Student: The target is an ASCH domain-containing protein from Katanobacteria, possibly just one domain of it: MQNNKTITFEAHHVELIKNGKKTSTWRFFDDKNLAVGDIVTLVKRPELVPFGTAKIEAIIEKRLDELTEEDKRGHESYVNDEEMYKKFSFYYSKEVRGDTLVKILRFNDINLFE

The starting design is an 80-residue minibinder: QRNYSIEIRAIELFGEPAYLVEVRYKGRTYTFIADEDGNIASPSIASLLYKLLSDPSKISEKALDQIVEFADDPLGDPPQ

Predicted complex (target, then binder):
């Protein structure tokens, strides 16, 4: 059952979240109606298995080329902007460039399931 | 009679050769981009598409429905 209060992650990002190394996620073309304060279920792709919950701490929406270092905190980094655009574009199968709007979801209060 | 189609076209992205994979199913079109070597960056989508393309006789509505489910949810951050 699809739930507006879920966010999904690829397997290696799940490990980063469990280790406290990842506290934000970037979404493109995202039409979910999440709000600050929402409690979300963290879900692992591709099995769609819940692995925990978190609280949405902040939602930031800006052009990708206008992100500040503060905007990027808690997110993995890239070698340079061109490599970043390529990785997102191939992953999304849609062009992502500097003028593409990114939705940054920051989350805290992580509660991992057993 | 099949109720789906899969087409692959050569394209160029960021000055590099790539392939556009189009899956038409239940009146909707889903696209995926593979690199020059045929790799798809999303492991979830890659696994499903590989199975479909390597043995078309085993394509099922369940497998196609899984592609739709994964394609309809925001992807998030690309794997390393």
């Amino acid at each position: 059952m699809q739930n507006n209060k879920t966010i999904t992650f690829e397997a290696h990002h799940v490990e980063l979240i469990k280790n406290g190394k990842k506290t934000s996620t970037w979404r493109f073309f995202d039409d979910k109606n999440l709000a600050v304060g929402d409690i979300v279920t963290l879900v692992k792709r591709p099995e769609l298995v819940p692995f925990g919950t978190a609280k949405i701490e902040a939602i930031i929406e800006k052009r990708l080329d206008e992100l500040t270092e503060e905007d990027k905190r808690g997110h993995e980094s890239y070698v340079n902007d061109e490599e970043m655009y390529k990785k997102f574009s191939f992953y999304y199968s849609k062009e992502v460039r500097g003028d593409t709007l990114v939705k940054i979801l920051r989350f805290n209060d992580i509660n991992l399931f057993e | 009679q099949r109720n789906y189609s899969i087409e692959i076209r050569a394209i160029e992205l960021f000055g590099e050769p790539a392939y556009l994979v189009e899956v038409r199913y239940k009146g909707r079109t889903y696209t995926f981009i593979a690199d020059e070597d045929g790799n798809i960056a999303s492991p979830s989508i890659a696994s499903l598409l590989y199975k479909l393309l390597s043995d078309p006789s085993k394509i099922s509505e369940k497998a196609l429905d899984q592609i739709v489910e994964f394609a309809d949810d925001p992807l998030g951050d690309p794997p390393q």

How does it sit?

Tutor: The binder's strands and nearby loops cover the target helix bearing Phe90 and Tyr91. Its helices reach target Pro46 and Leu48, and its tail runs past target Lys22, Thr25 and His75. All structures and outcomes here are computed predictions about the interface, not measurements.

Student: What does Phe14Tyr do, in a binder loop?

Tutor: Predicted affinity is about the same, so the starting design remains the parent sequence. Phenylalanine lies against target Tyr85, Lys86 and Ser89. Tyrosine trades Tyr85 for Glu95 and hydrogen-bonds to the target's Val96 backbone, with no clear net benefit.

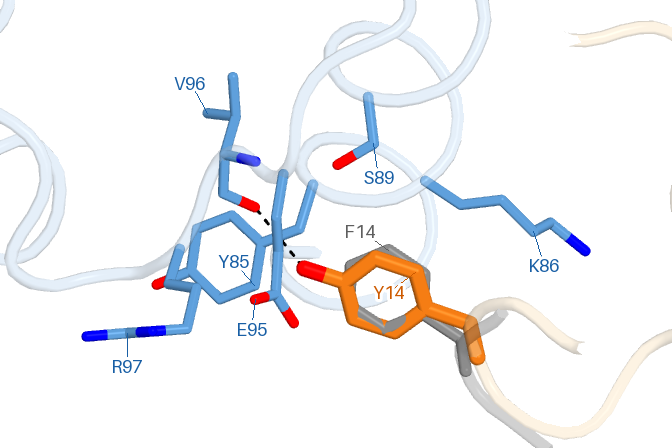
Phe14Tyr near target Tyr85, Glu95 and Val96, with the old side chain gray, the new one orange and target residues blue. Throughout, dashed lines are the polar contacts of just the one model drawn; some don't hold up in repeat predictions, and the text doesn't count them.

Student: And Pro74Ala, in the tail?

Tutor: Predicted affinity is far lower, and the variant is dropped. Proline rests against target Asp30 and Lys32, whereas with alanine the binder cannot be placed reliably. Proline's ring restricts the backbone, so it may hold the tail in shape.

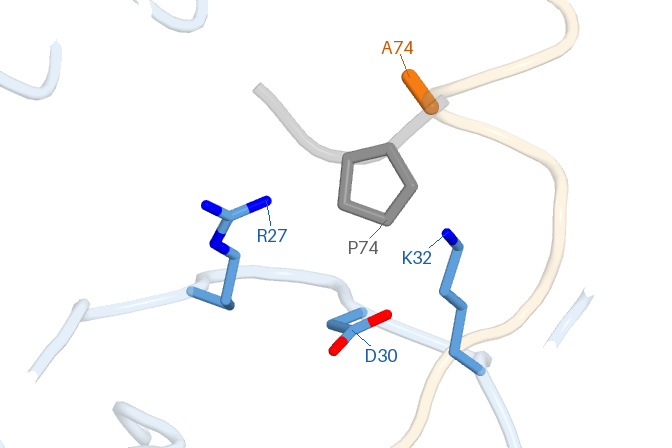
Pro74Ala laid onto the parent's pose, beside target Arg27, Asp30 and Lys32.

Student: What about Phe14Glu?

Tutor: It lowers predicted affinity and is not kept. The binder's placement is uncertain, so there are no new contacts to trust. A charged carboxylate may be a poor substitute for the nonpolar ring against target Tyr85, Lys86 and Ser89.

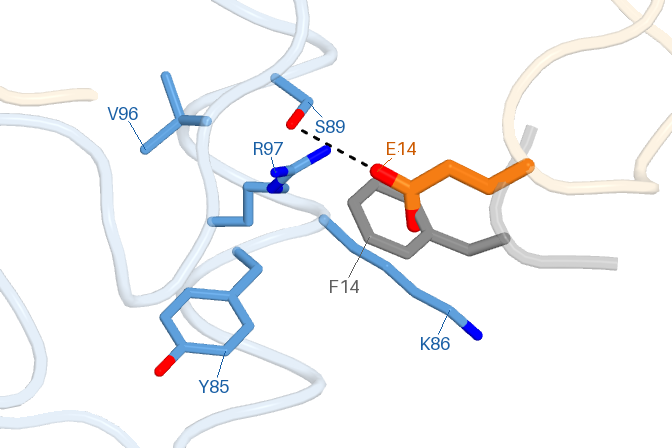
Phe14Glu with target Tyr85, Lys86 and Ser89.

Student: How does Ser42Gln fare, in the loop before the binder's first helix?

Tutor: Predicted affinity is higher, and this becomes the parent sequence. Serine simply touches target Tyr91. Glutamine keeps that contact, and its longer reach adds a hydrogen bond to the Tyr91 backbone. That plausibly outweighs the loss of binder Asp73's salt bridge with target Lys32.

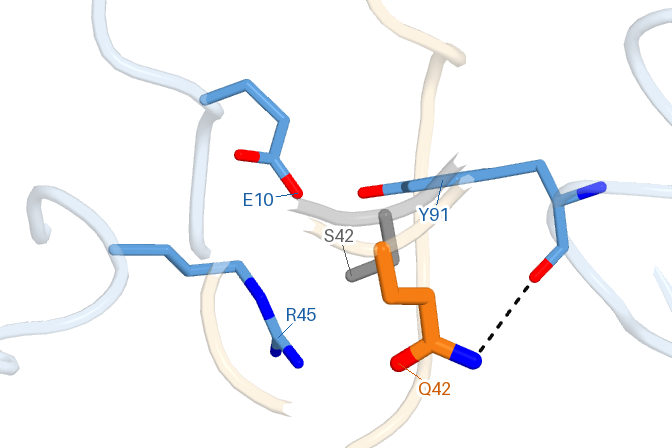
Ser42Gln among target Glu10, Arg45 and Tyr91.

Student: And Leu13Phe, on the first strand?

Tutor: This variant has higher predicted affinity and takes over as the parent sequence. Leucine meets target Phe90, while the broader ring also covers Ser89 and Lys94. Binder Ala18 loses touch with Phe90, but the wider coverage seems to compensate.

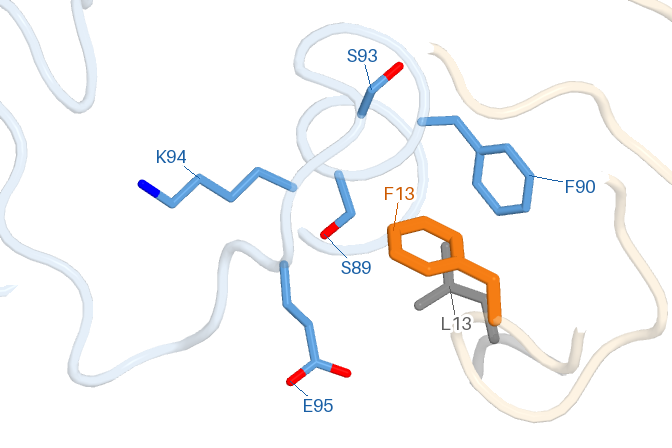
Leu13Phe with target Ser89, Phe90 and Lys94.

Student: What happens with the loop mutation Ala41Gly?

Tutor: Predicted affinity hardly moves, and alanine stays. Its methyl group sits against target Phe90 and Tyr91, which glycine only grazes, and binder Gln42 loses its hold on Tyr91. New contacts may offset this, including binder Pro43 against Tyr91 and hydrogen bonds to target Arg45.

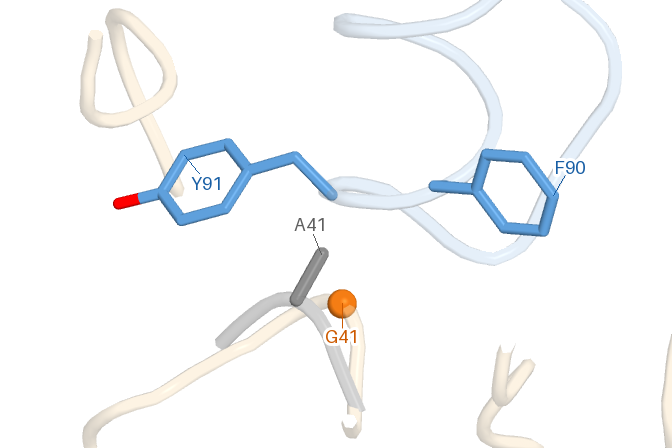
Ala41Gly beside target Phe90 and Tyr91.

Student: And Ala71Ile, in the second helix?

Tutor: Predicted affinity is lower, so it is discarded. Neither residue makes consistent contact with the target, which suggests an indirect effect. The branched side chain may shift its surroundings: binder Phe70 leaves target Leu48 for Arg45, and binder Leu75 loses its backbone hydrogen bond to target Tyr92.

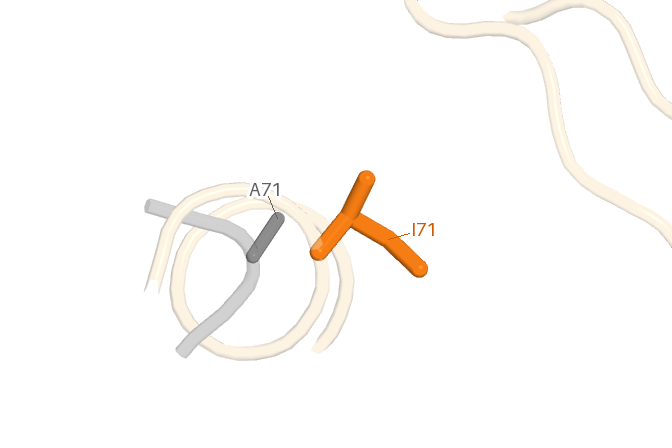
Ala71Ile, with no target residue near enough to draw.

Student: What does Phe14Met give?

Tutor: Higher predicted affinity, and it joins Gln42 and Phe13 in the parent sequence. Methionine keeps the ring's contacts with target Tyr85, Lys86, Ser89 and Glu95, giving up Arg97 and reaching Phe90. Taken with the earlier tyrosine and glutamate, this suggests a site suited to a mostly nonpolar side chain, where flexibility may improve the fit.

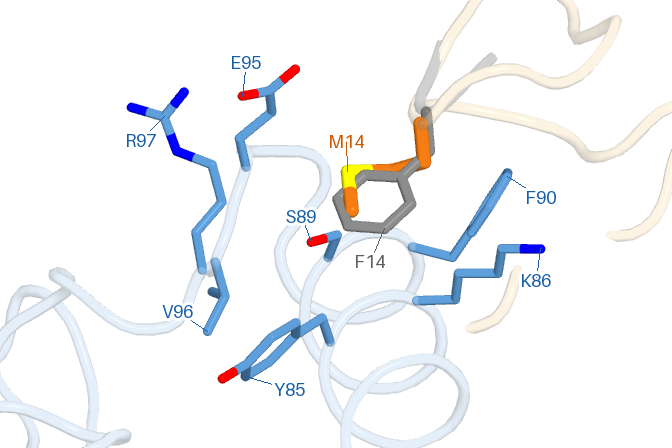
Phe14Met with target Tyr85, Lys86, Ser89, Phe90 and Glu95.

Student: How about Asp77Gln, in the tail?

Tutor: Predicted affinity falls sharply, and aspartate is retained. It forms a salt bridge with target Lys22 and hydrogen-bonds to Thr25, His75 and the Trp26 backbone, despite the like charge of nearby Glu76. Glutamine keeps those hydrogen bonds and adds contacts, but offers Lys22 only a neutral partner. Binder Ala41 and Pro79 also lose target Tyr91. The short, charged side chain apparently matters more than extra contacts.

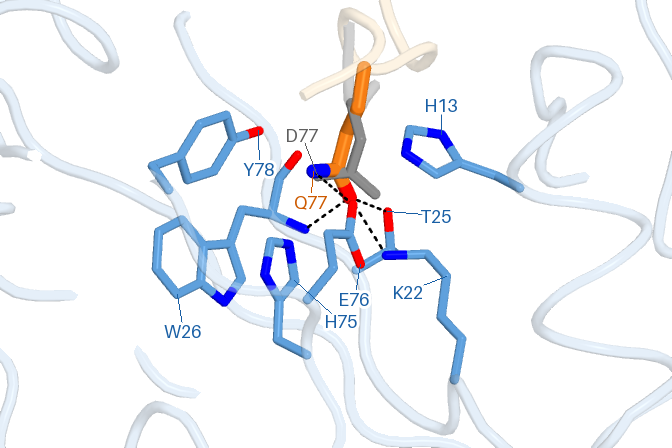
Asp77Gln among target Lys22, Thr25, Trp26, His75 and Glu76.

Student: And nearby, Leu75Ala?

Tutor: Predicted affinity is essentially unchanged, so the parent sequence stands. Leucine lies against target Tyr91 and Tyr92. Alanine instead meets target Thr8, Phe9 and Arg45, and its backbone hydrogen bond switches from Tyr92 to Tyr91. Binder Asp73 loses its salt bridge to Arg45 while binder Gln42 gains a hydrogen bond there, so the tail seems to find a comparable arrangement.

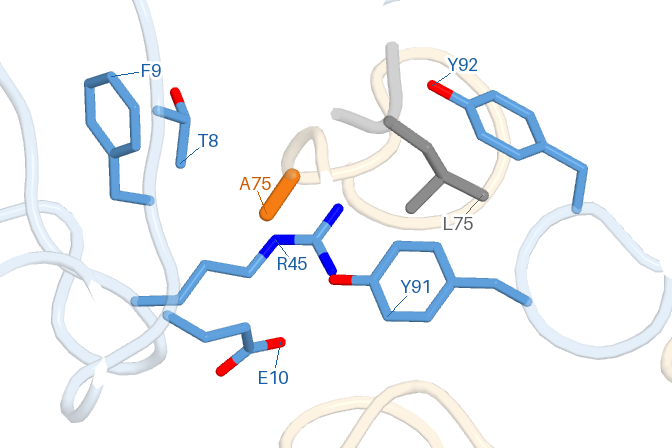
Leu75Ala with target Thr8, Phe9, Arg45, Tyr91 and Tyr92.

Student: What about Phe32Ser, on the third strand?

Tutor: Predicted affinity is much lower, and the variant is set aside. Phenylalanine only brushes target Ser93 and serine has no lasting contact, which explains little. The ring may support the binder's own fold. Consistent with that, binder Phe13 loses target Lys94, and binder Met14 loses target Tyr85 and Phe90.

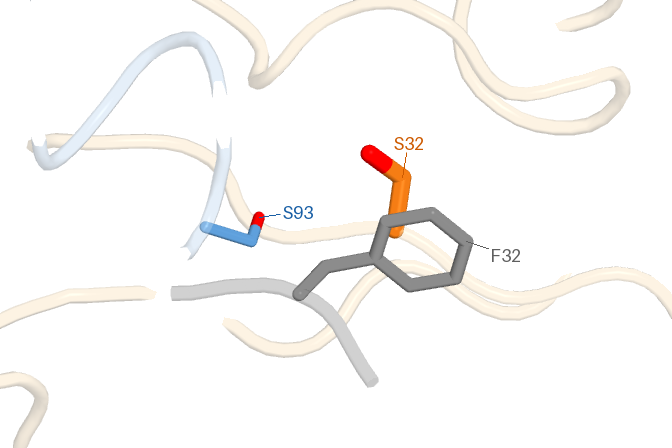
Phe32Ser near target Ser93.

Student: And Gly76Phe, in the tail?

Tutor: It brings a large drop in predicted affinity, so glycine stays. Both residues hydrogen-bond through their backbone to target Tyr92, and the ring adds contact with Trp26, Arg27 and Tyr92. However, binder Pro74 loses target Lys32 and binder Leu75 no longer rests against Tyr92. The tail may need glycine's small size or backbone freedom.

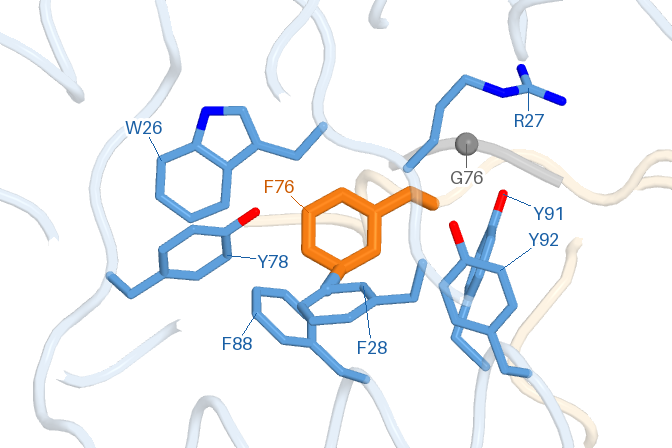
Gly76Phe with target Trp26, Arg27 and Tyr92.

Student: What does reversing a charge with Glu16Lys do, on the second strand?

Tutor: Predicted affinity stays about level, and the mutation is not adopted. Glutamate forms a salt bridge with target Lys86, while lysine finds no regular partner. That bridge seems to contribute little, perhaps because water competes for both charges.

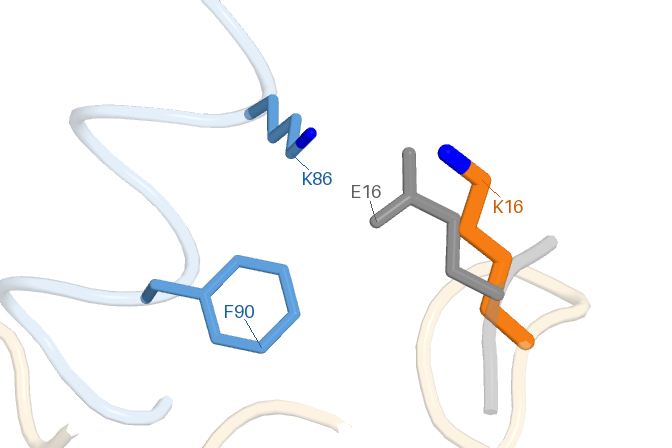
Glu16Lys near target Lys86 and Phe90.

Student: And Ser44Val, in the first helix?

Tutor: Predicted affinity rises, and valine enters the parent sequence. Both residues touch target Pro46, so the contacts alone do not explain the gain. Valine's methyl groups probably suit proline's nonpolar ring better than a hydroxyl does.

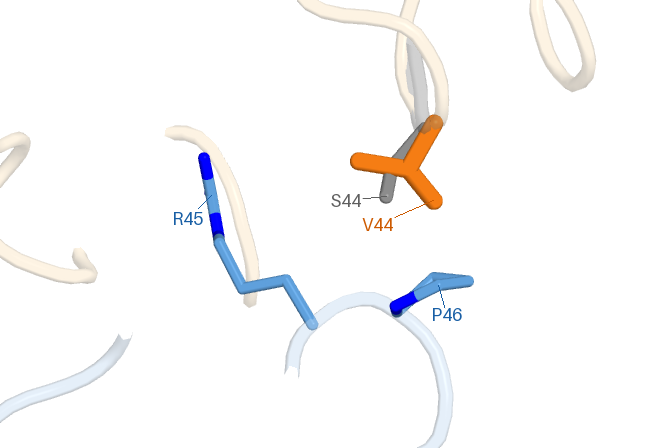
Ser44Val beside target Arg45 and Pro46.

Student: How does Glu69Leu do, in the second helix?

Tutor: There is no real change in predicted affinity, and glutamate remains. Either side chain rests against target Leu48. Leucine looks the better chemical match, but binder Phe70 loses its backbone hydrogen bond to target Arg45, possibly cancelling any benefit.

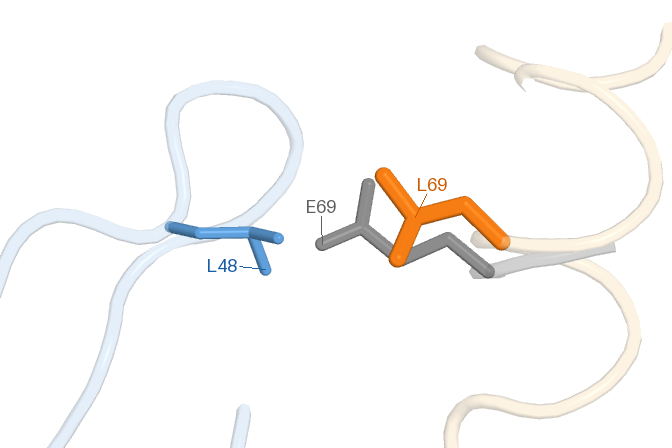
Glu69Leu next to target Leu48.

Student: And Pro74Lys?

Tutor: Predicted affinity is lower, so proline is kept. In this parent sequence it only skims target Thr8, Arg27, Asp30 and Lys32. Lysine makes a salt bridge with target Asp31 and touches Lys32, but hydrogen bonds from binder Phe70 to target Arg45 and binder Asp73 to target Thr8 disappear. As with alanine, the likely cost is losing proline's control of the backbone.

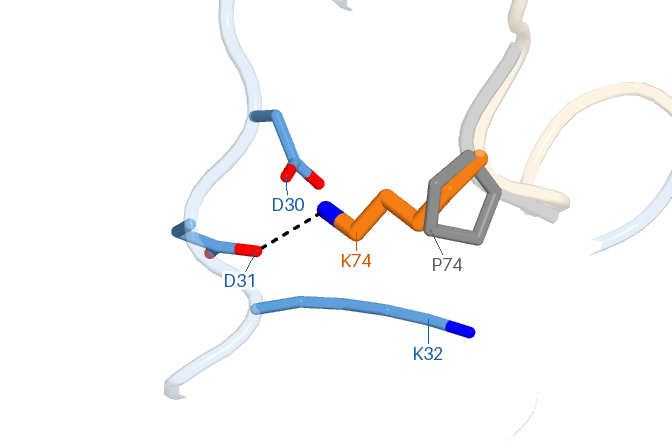
Pro74Lys with target Asp30, Asp31 and Lys32.

Student: Which design comes out best overall?

Tutor: The one carrying Leu13Phe, Phe14Met, Ser42Gln and Ser44Val. Its predicted affinity is far higher than the starting design's, and its interface is modelled with confidence.

Its sequence is: QRNYSIEIRAIEFMGEPAYLVEVRYKGRTYTFIADEDGNIAQPVIASLLYKLLSDPSKISEKALDQIVEFADDPLGDPPQ

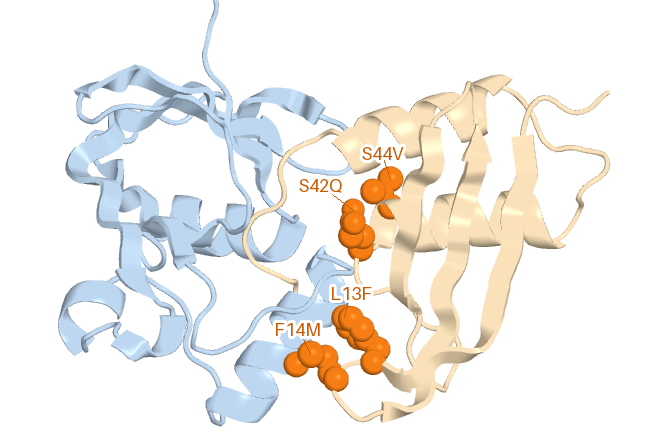
The final complex, with the target pale blue, the binder pale orange and the side chains that differ from the start as orange spheres.

Student: So what does this target want from a binder?

Tutor: The predictions favor nonpolar coverage around target Phe90 and Tyr91: an aromatic ring at binder position 13 and a flexible methionine at 14, alongside binder Ile33 and Pro78. They also favor glutamine at 42, long enough to hydrogen-bond to the Tyr91 backbone, and a small hydrophobic residue at 44 against target Pro46.

In the binder's tail, they favor Asp77 for its polar network around target Lys22, with Pro74 and Gly76 probably setting the shape. Binder positions 16, 41, 69 and 75 tolerate the replacements tried.

The changes to avoid, by these predictions, are a negative charge at binder position 14, glutamine in place of Asp77, added bulk at 71 or 76, and loss of Pro74 or the Phe32 ring. Extra contacts do not ensure higher predicted affinity, especially when neighboring residues lose theirs.